Antibody variants against the sulfurtransferase subunit TusB

The antibody Fv studied here covers a broad surface of TusB, a subunit of a bacterial sulfurtransferase complex. This surface combines exposed loops, neighbouring strands and parts of helices, with charged side chains lying among hydrophobic ones. Every structure and every effect on binding described here is a computer prediction, not a measurement.

Target: MSNLYLVDKIYGQNGLKIAQSDPDAKVVLIQDGVYLDASALAAKGAKVYAVAPDVERRGLSGKLSGSVEIIDYDQLVDLIVANKVINFA

Starting design: VH: QVQLVQSGAEVKKPGASVKVSCKAFGYNFLYGGLHWVRQAPGQGLEWVGWINPYNGRTNYAQKFQGRVTMTRDTSISTAYMELSRLRSDDTAVYYCARLISYLHNEVIWGQGTMVTVSS VL: DIQMTQSPSSVSASVGDRVTIACRASESRSSDLNWYQQRPGKAPQLLIYAASRLASGVPSRFSGSGSGTDFTLTINSLQPEDFATYYCQQHYMHRWTFGGGTKLEIK

Residues are numbered sequentially along each chain, not by an antibody scheme. At the start, the heavy chain lies over target E69, I70 and the helix carrying Q75 and L79, while the light chain reaches target D24 and K47. Each mutant is made from the working design, the best one so far, and compared with it.

Mutant 1. The swap is M to G at light-chain position 93, in CDR-L3, where methionine rests against target A42, A43 and G45. Predicted affinity is higher, and this becomes the working design. The glycine forms a backbone-to-backbone hydrogen bond with target G45, suggesting that removing the side chain lets the two main chains approach each other.

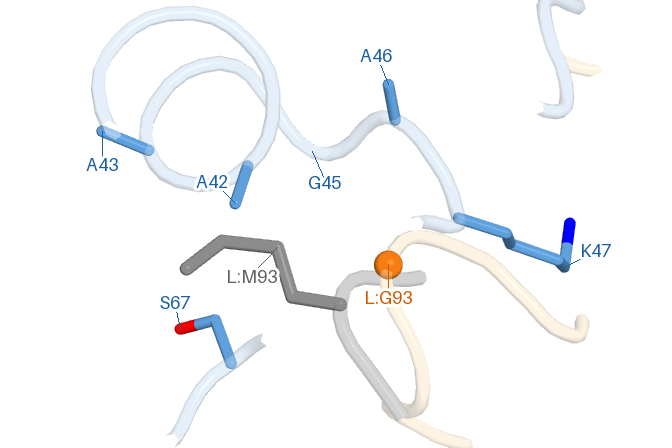
Light-chain M to G at position 93, with the old residue gray, the new one orange, and target residues including A42, A43 and G45 blue. In every panel, a dashed line is a polar contact in that particular model; the text follows the consensus of the predictions, so the two can differ.

Mutant 2. N to Y at heavy-chain position 59 comes with S to N at light-chain position 31. The old asparagine only grazes target S67, while the serine hydrogen bonds to target S2 and D24. The pair has lower predicted affinity and is dropped. The tyrosine lies against S67, but light-chain N31 holds D24 only through its backbone, and heavy-chain W50 and Y102 lose their packing against target E69. These losses may outweigh the added contact.

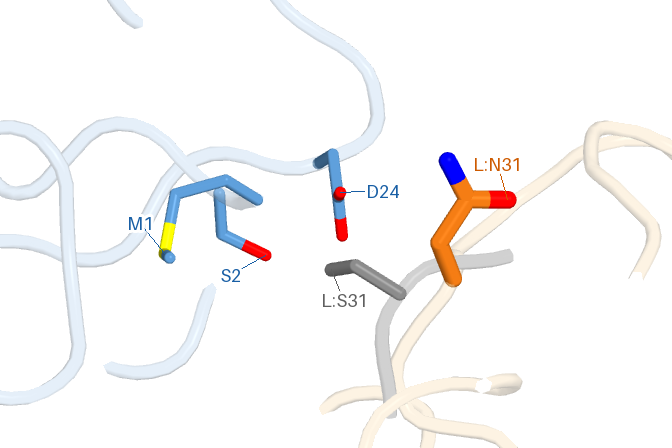
Light-chain S to N at position 31, with target M1, S2 and D24.

Mutant 3. The swaps are L to T at heavy-chain position 103 and R to Y at light-chain position 53. The CDR-H3 leucine sits against target D78, V81 and A82, and the arginine just reaches target M1. Predicted affinity is lower, so neither is kept. Threonine hydrogen bonds to D78 and still meets A82 but loses V81, while the tyrosine makes no lasting contact. A small polar residue probably covers this partly hydrophobic patch less well.

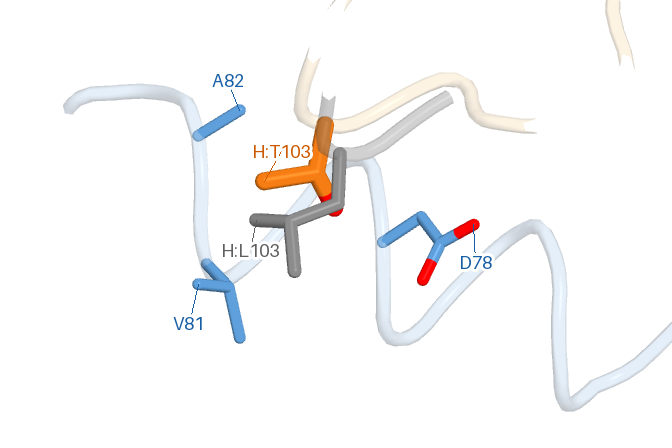
Heavy-chain L to T at position 103, with target D78, V81 and A82.

Mutant 4. CDR-H2 takes W to H at heavy-chain position 50 and Y to R at position 54. The tryptophan leans on target E69, and the tyrosine hydrogen bonds to target E56 and S61 while covering I70. Predicted affinity is far lower, and the working design stands. Arginine forms a salt bridge with E56 and stays on I70 but loses S61, and histidine hardly reaches the target. The new charge pair apparently cannot replace the fit of the large aromatic rings, though either swap could be responsible.

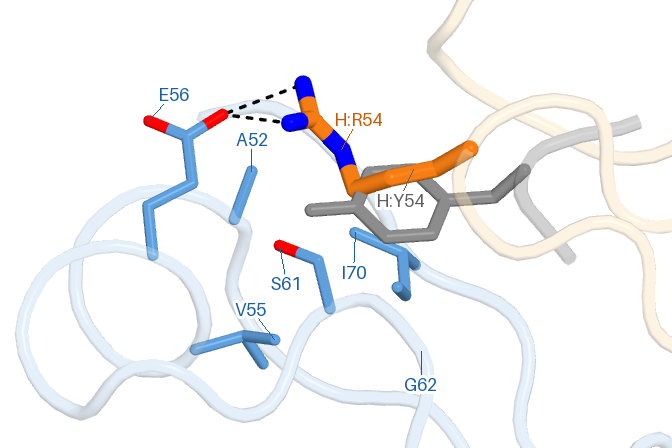
Heavy-chain Y to R at position 54, near target E56, S61 and I70.

Mutant 5. This mutant combines G to N at heavy-chain position 32 with Y to L at heavy-chain position 102. The glycine shares a backbone hydrogen bond with target I70. The tyrosine nestles among target Y49, E69, Q75 and L79 and hydrogen bonds to E69. With far lower predicted affinity, the mutant is set aside. Asparagine keeps the backbone bond and adds a bond to Q75, but leucine loses Y49 and E69. The missing ring and hydroxyl are a plausible cause, although the asparagine may contribute.

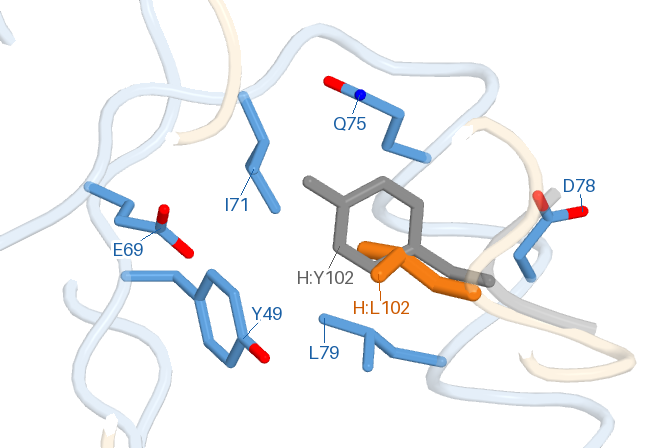
Heavy-chain Y to L at position 102, among target Y49, E69, Q75 and L79.

Mutant 6. Y to L at heavy-chain position 102 now accompanies L to I at position 103. Together the original residues span the target from Y49 and E69 to V81 and A82. Predicted affinity is far lower, and both swaps are discarded. Leucine again misses Y49 and E69, and isoleucine misses V81. The repeated loss points toward a need for tyrosine at position 102, though that swap is never tested alone.

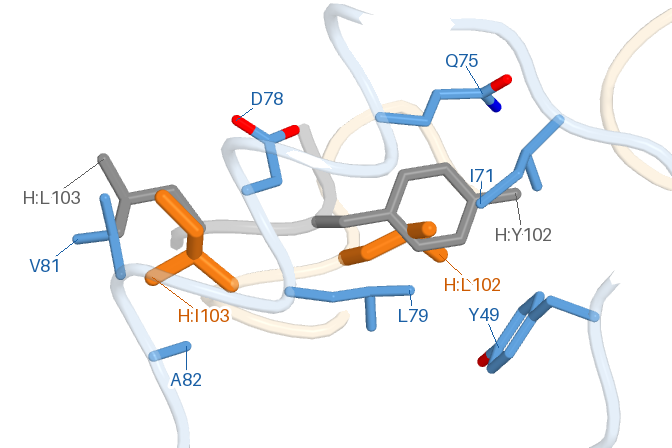
Heavy-chain Y to L at position 102 and L to I at position 103, with target Y49, Q75, L79, V81 and A82.

Mutant 7. The heavy chain receives Y to F at position 31 and S to T at position 101. The tyrosine covers target A52, I70, I71 and D72, whereas the serine merely brushes target D78. Predicted affinity comes out far lower, and neither swap stays. The complex cannot be modelled with confidence, so contacts do not explain why such small chemical changes cost so much.

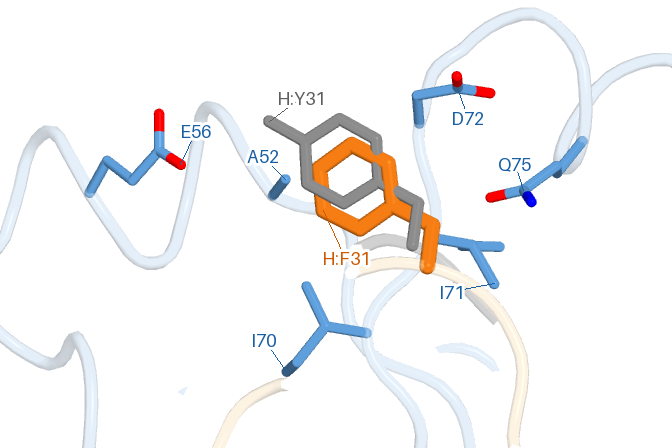
Heavy-chain Y to F at position 31, with target A52, I70, I71 and D72.

Mutant 8. The only swap is G to Y at heavy-chain position 32, the CDR-H1 residue whose backbone bonds to target I70. Predicted affinity is far lower, so glycine remains. No reliable binding arrangement emerges. The loss belongs to this swap alone, and one reading is that the loop needs glycine's small size or backbone freedom.

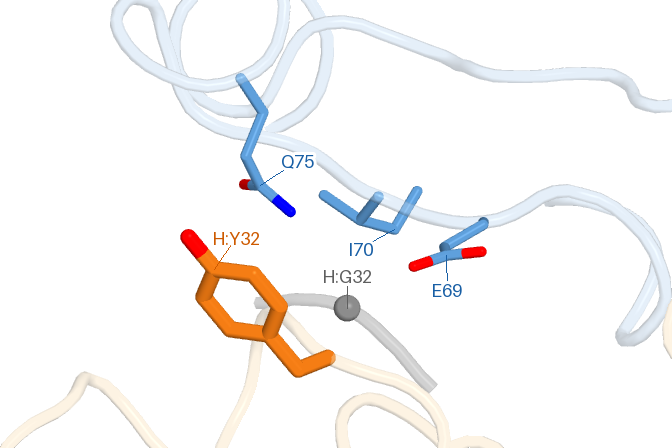
Heavy-chain G to Y at position 32, with target E69, I70 and Q75.

Mutant 9. Y to F at heavy-chain position 54 removes the hydroxyl from a residue that hydrogen bonds to target E56 and S61. Predicted affinity is about the same, and the working design keeps tyrosine. Phenylalanine gives up those bonds but still lies against target E56, S61 and I70, and adds V55. The ring therefore seems to matter more than the hydroxyl, perhaps because surface hydrogen bonds compete with water.

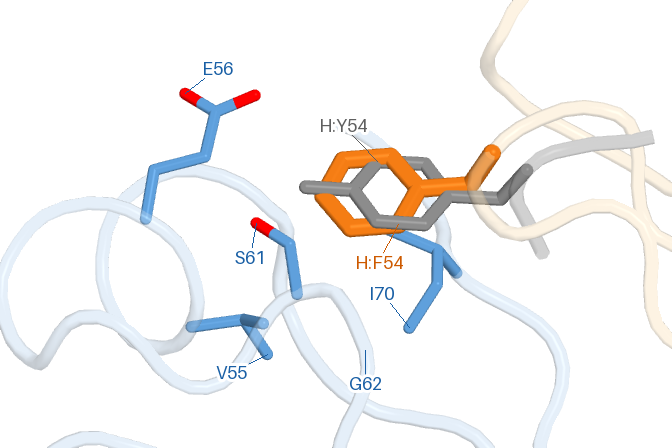
Heavy-chain Y to F at position 54, with target V55, E56, S61 and I70.

Mutant 10. N to H at heavy-chain position 55 is paired with S to R at light-chain position 31. The asparagine skims target G62, L64 and S65, and the serine bonds to target S2 and D24. The result is lower predicted affinity, and the pair is not kept. Histidine settles against G62, while arginine bonds to D24 only through its backbone, forming no salt bridge. As in mutant 2, a longer side chain may be unable to reproduce serine's close polar contacts.

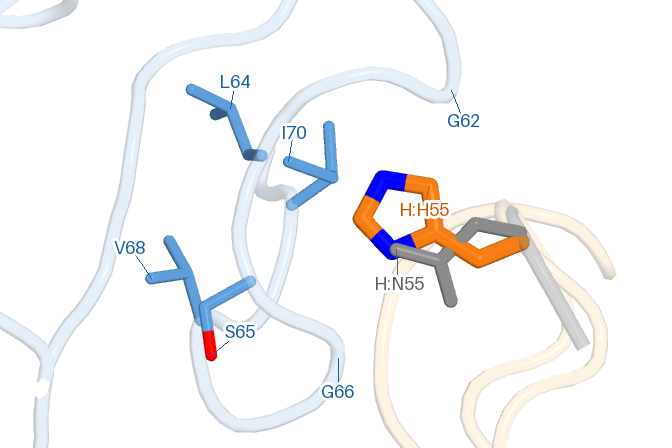
Heavy-chain N to H at position 55, beside target G62, L64 and S65.

Mutant 11. The swaps are G to R at heavy-chain position 32 and S to L at light-chain position 28. The glycine bonds to the backbone of target I70, and the serine lightly touches target P23. Predicted affinity is far lower, leaving the working design unchanged. Arginine gains a salt bridge with target D72 and a hydrogen bond to Q75, but the I70 bond disappears and neighbouring heavy-chain Y31 loses target I71. Leucine finds no stable partner. The arginine's bulk probably disturbs more than its new bonds repay.

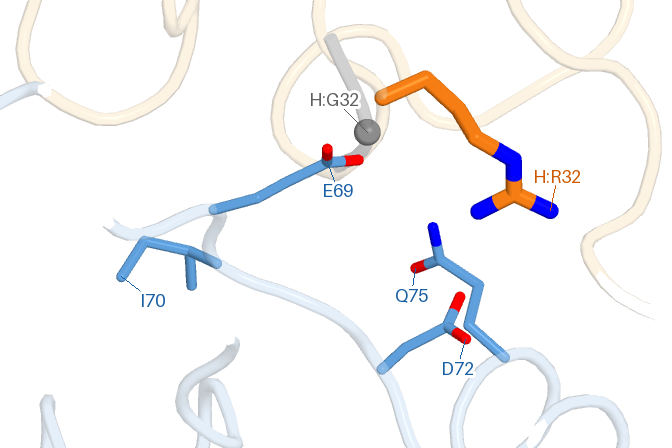
Heavy-chain G to R at position 32, with target I70, D72 and Q75.

Mutant 12. The heavy chain takes G to Y at position 33 and R to A at position 98. The glycine's backbone hydrogen bonds to target E69, and the arginine scarcely meets target Q75. Predicted affinity is essentially unchanged, so the swaps are not adopted. Tyrosine bonds to the backbone of target G66 and S67 and replaces heavy-chain W50 against E69. Alanine makes no steady contact, and heavy-chain L103 loses target A82, so gains and losses may cancel.

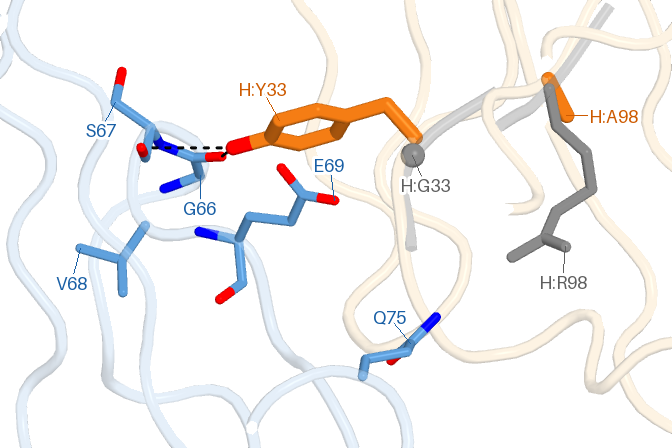
Heavy-chain G to Y at position 33 and R to A at position 98, with target G66, S67, E69 and Q75.

Mutant 13. G to Y at heavy-chain position 33 is now joined by R to G at heavy-chain position 57. The original glycine bonds to target E69, and the arginine rests on target G66. Predicted affinity is higher, and both swaps enter the working design. Tyrosine lies against E69 and hydrogen bonds to the backbone of target G66, S67 and E69. Heavy-chain N52 and N55 gain bonds to the backbone of target G66 and L64, respectively. Removing the arginine may let CDR-H2 settle closer to this loop, but neither swap is tested alone.

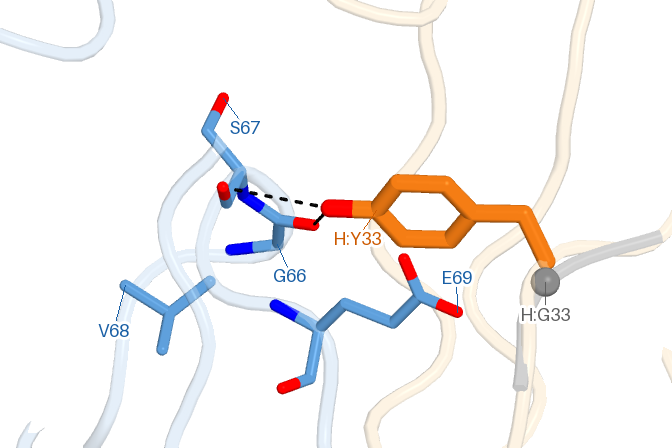
Heavy-chain G to Y at position 33, along target G66, S67, V68 and E69.

Mutant 14. G to N at heavy-chain position 32 comes with S to H at light-chain position 30. The glycine now only grazes target E69 and I70, and the serine sits against target D24. Predicted affinity is far lower, and both are dropped. Asparagine hydrogen bonds to target E69 and Q75 and histidine meets P23 and D24, while light-chain Y92 loses its bond to the backbone of target K44. These contacts hardly explain so large a fall, but it fits a need for glycine at heavy-chain position 32.

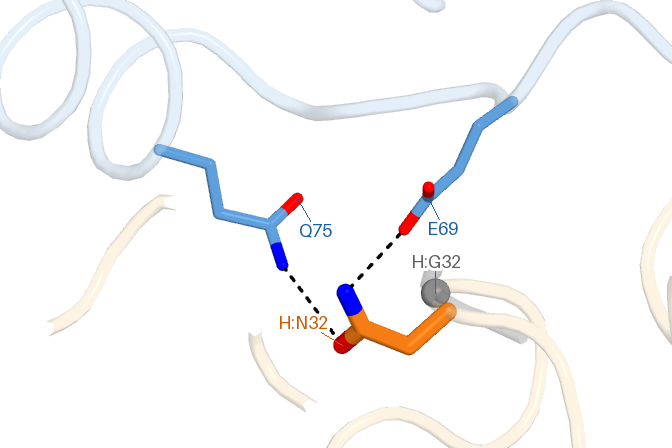
Heavy-chain G to N at position 32, with target E69 and Q75.

Mutant 15. The light chain takes D to K at position 32 and H to D at position 91. Both original residues engage target K47, the aspartate by a salt bridge and the histidine by hydrogen bonds. The pair gives higher predicted affinity and is carried forward. Light-chain D91 takes over the salt bridge, K32 lies against target D24, and light-chain Y92 gains packing against target K44. The swaps plausibly work together, keeping an acid beside K47 while bringing positive charge near D24.

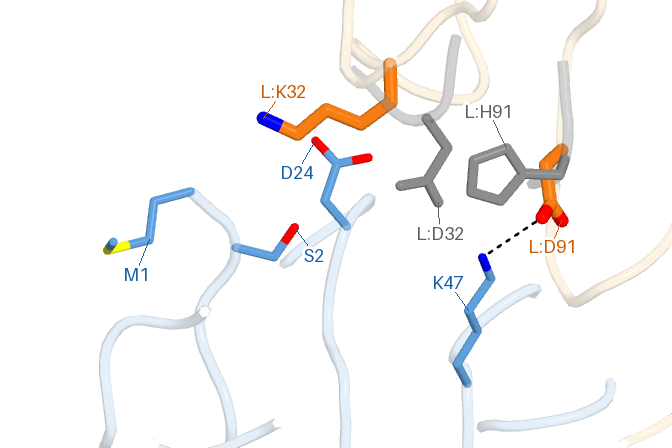
Light-chain D to K at position 32 and H to D at position 91, with target D24 and K47.

Mutant 16. The swaps are N to S at heavy-chain position 52 and R to H at heavy-chain position 98. The asparagine hydrogen bonds to the backbone of target G66 and V68, while the arginine has no lasting target contact. Predicted affinity is far lower, and neither is kept. The antibody adopts a different pose, with serine bonding to the backbone of target G62 and histidine still unengaged. The asparagine may anchor the original pose, although an indirect effect from position 98 is possible.

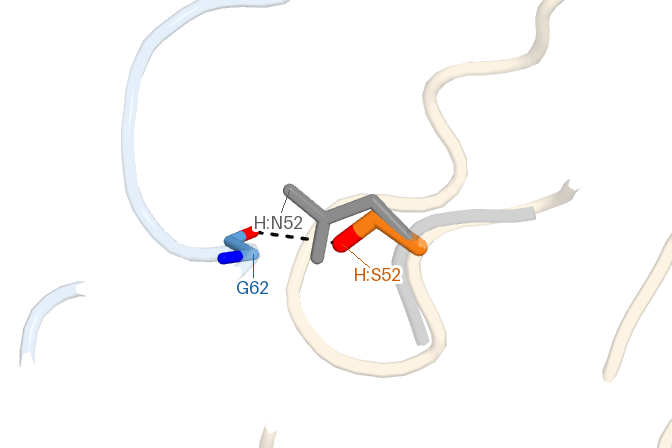
Heavy-chain N to S at position 52 near target G62, with the old binder laid onto the new pose.

The best design overall is mutant 15, with a confidently modelled interface and far higher predicted affinity than the start. Its heavy chain carries G to Y at position 33 and R to G at position 57. Its light chain carries D to K at position 32, H to D at position 91 and M to G at position 93.

Final design: VH: QVQLVQSGAEVKKPGASVKVSCKAFGYNFLYGYLHWVRQAPGQGLEWVGWINPYNGGTNYAQKFQGRVTMTRDTSISTAYMELSRLRSDDTAVYYCARLISYLHNEVIWGQGTMVTVSS VL: DIQMTQSPSSVSASVGDRVTIACRASESRSSKLNWYQQRPGKAPQLLIYAASRLASGVPSRFSGSGSGTDFTLTINSLQPEDFATYYCQQDYGHRWTFGGGTKLEIK

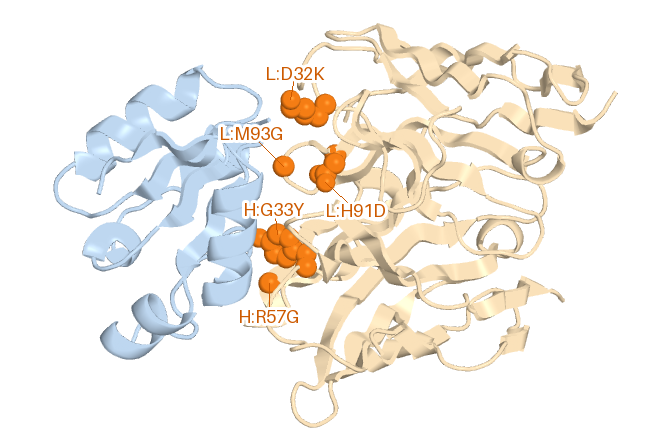
The final complex, with the target pale blue, the binder pale orange and the side chains that differ from the start as orange spheres.

On the heavy chain, the predictions favor aromatic residues around target E69 and I70: tyrosines at positions 31, 33 and 102, and tyrosine or phenylalanine at 54. They also favor leucine at 103 against target V81 and A82, and asparagine at 52 to bond with the exposed backbone of target G66 and V68. The gain with heavy-chain Y33 appears alongside glycine at 57.

On the light chain, they favor glycine at 93 against target G45, a small polar serine at 31, and aspartate at 91 paired with lysine at 32 to complement target K47 and D24. They argue against replacing heavy-chain G32, even when the new side chain adds bonds, and against combinations that remove heavy-chain Y31, W50, N52 or Y102.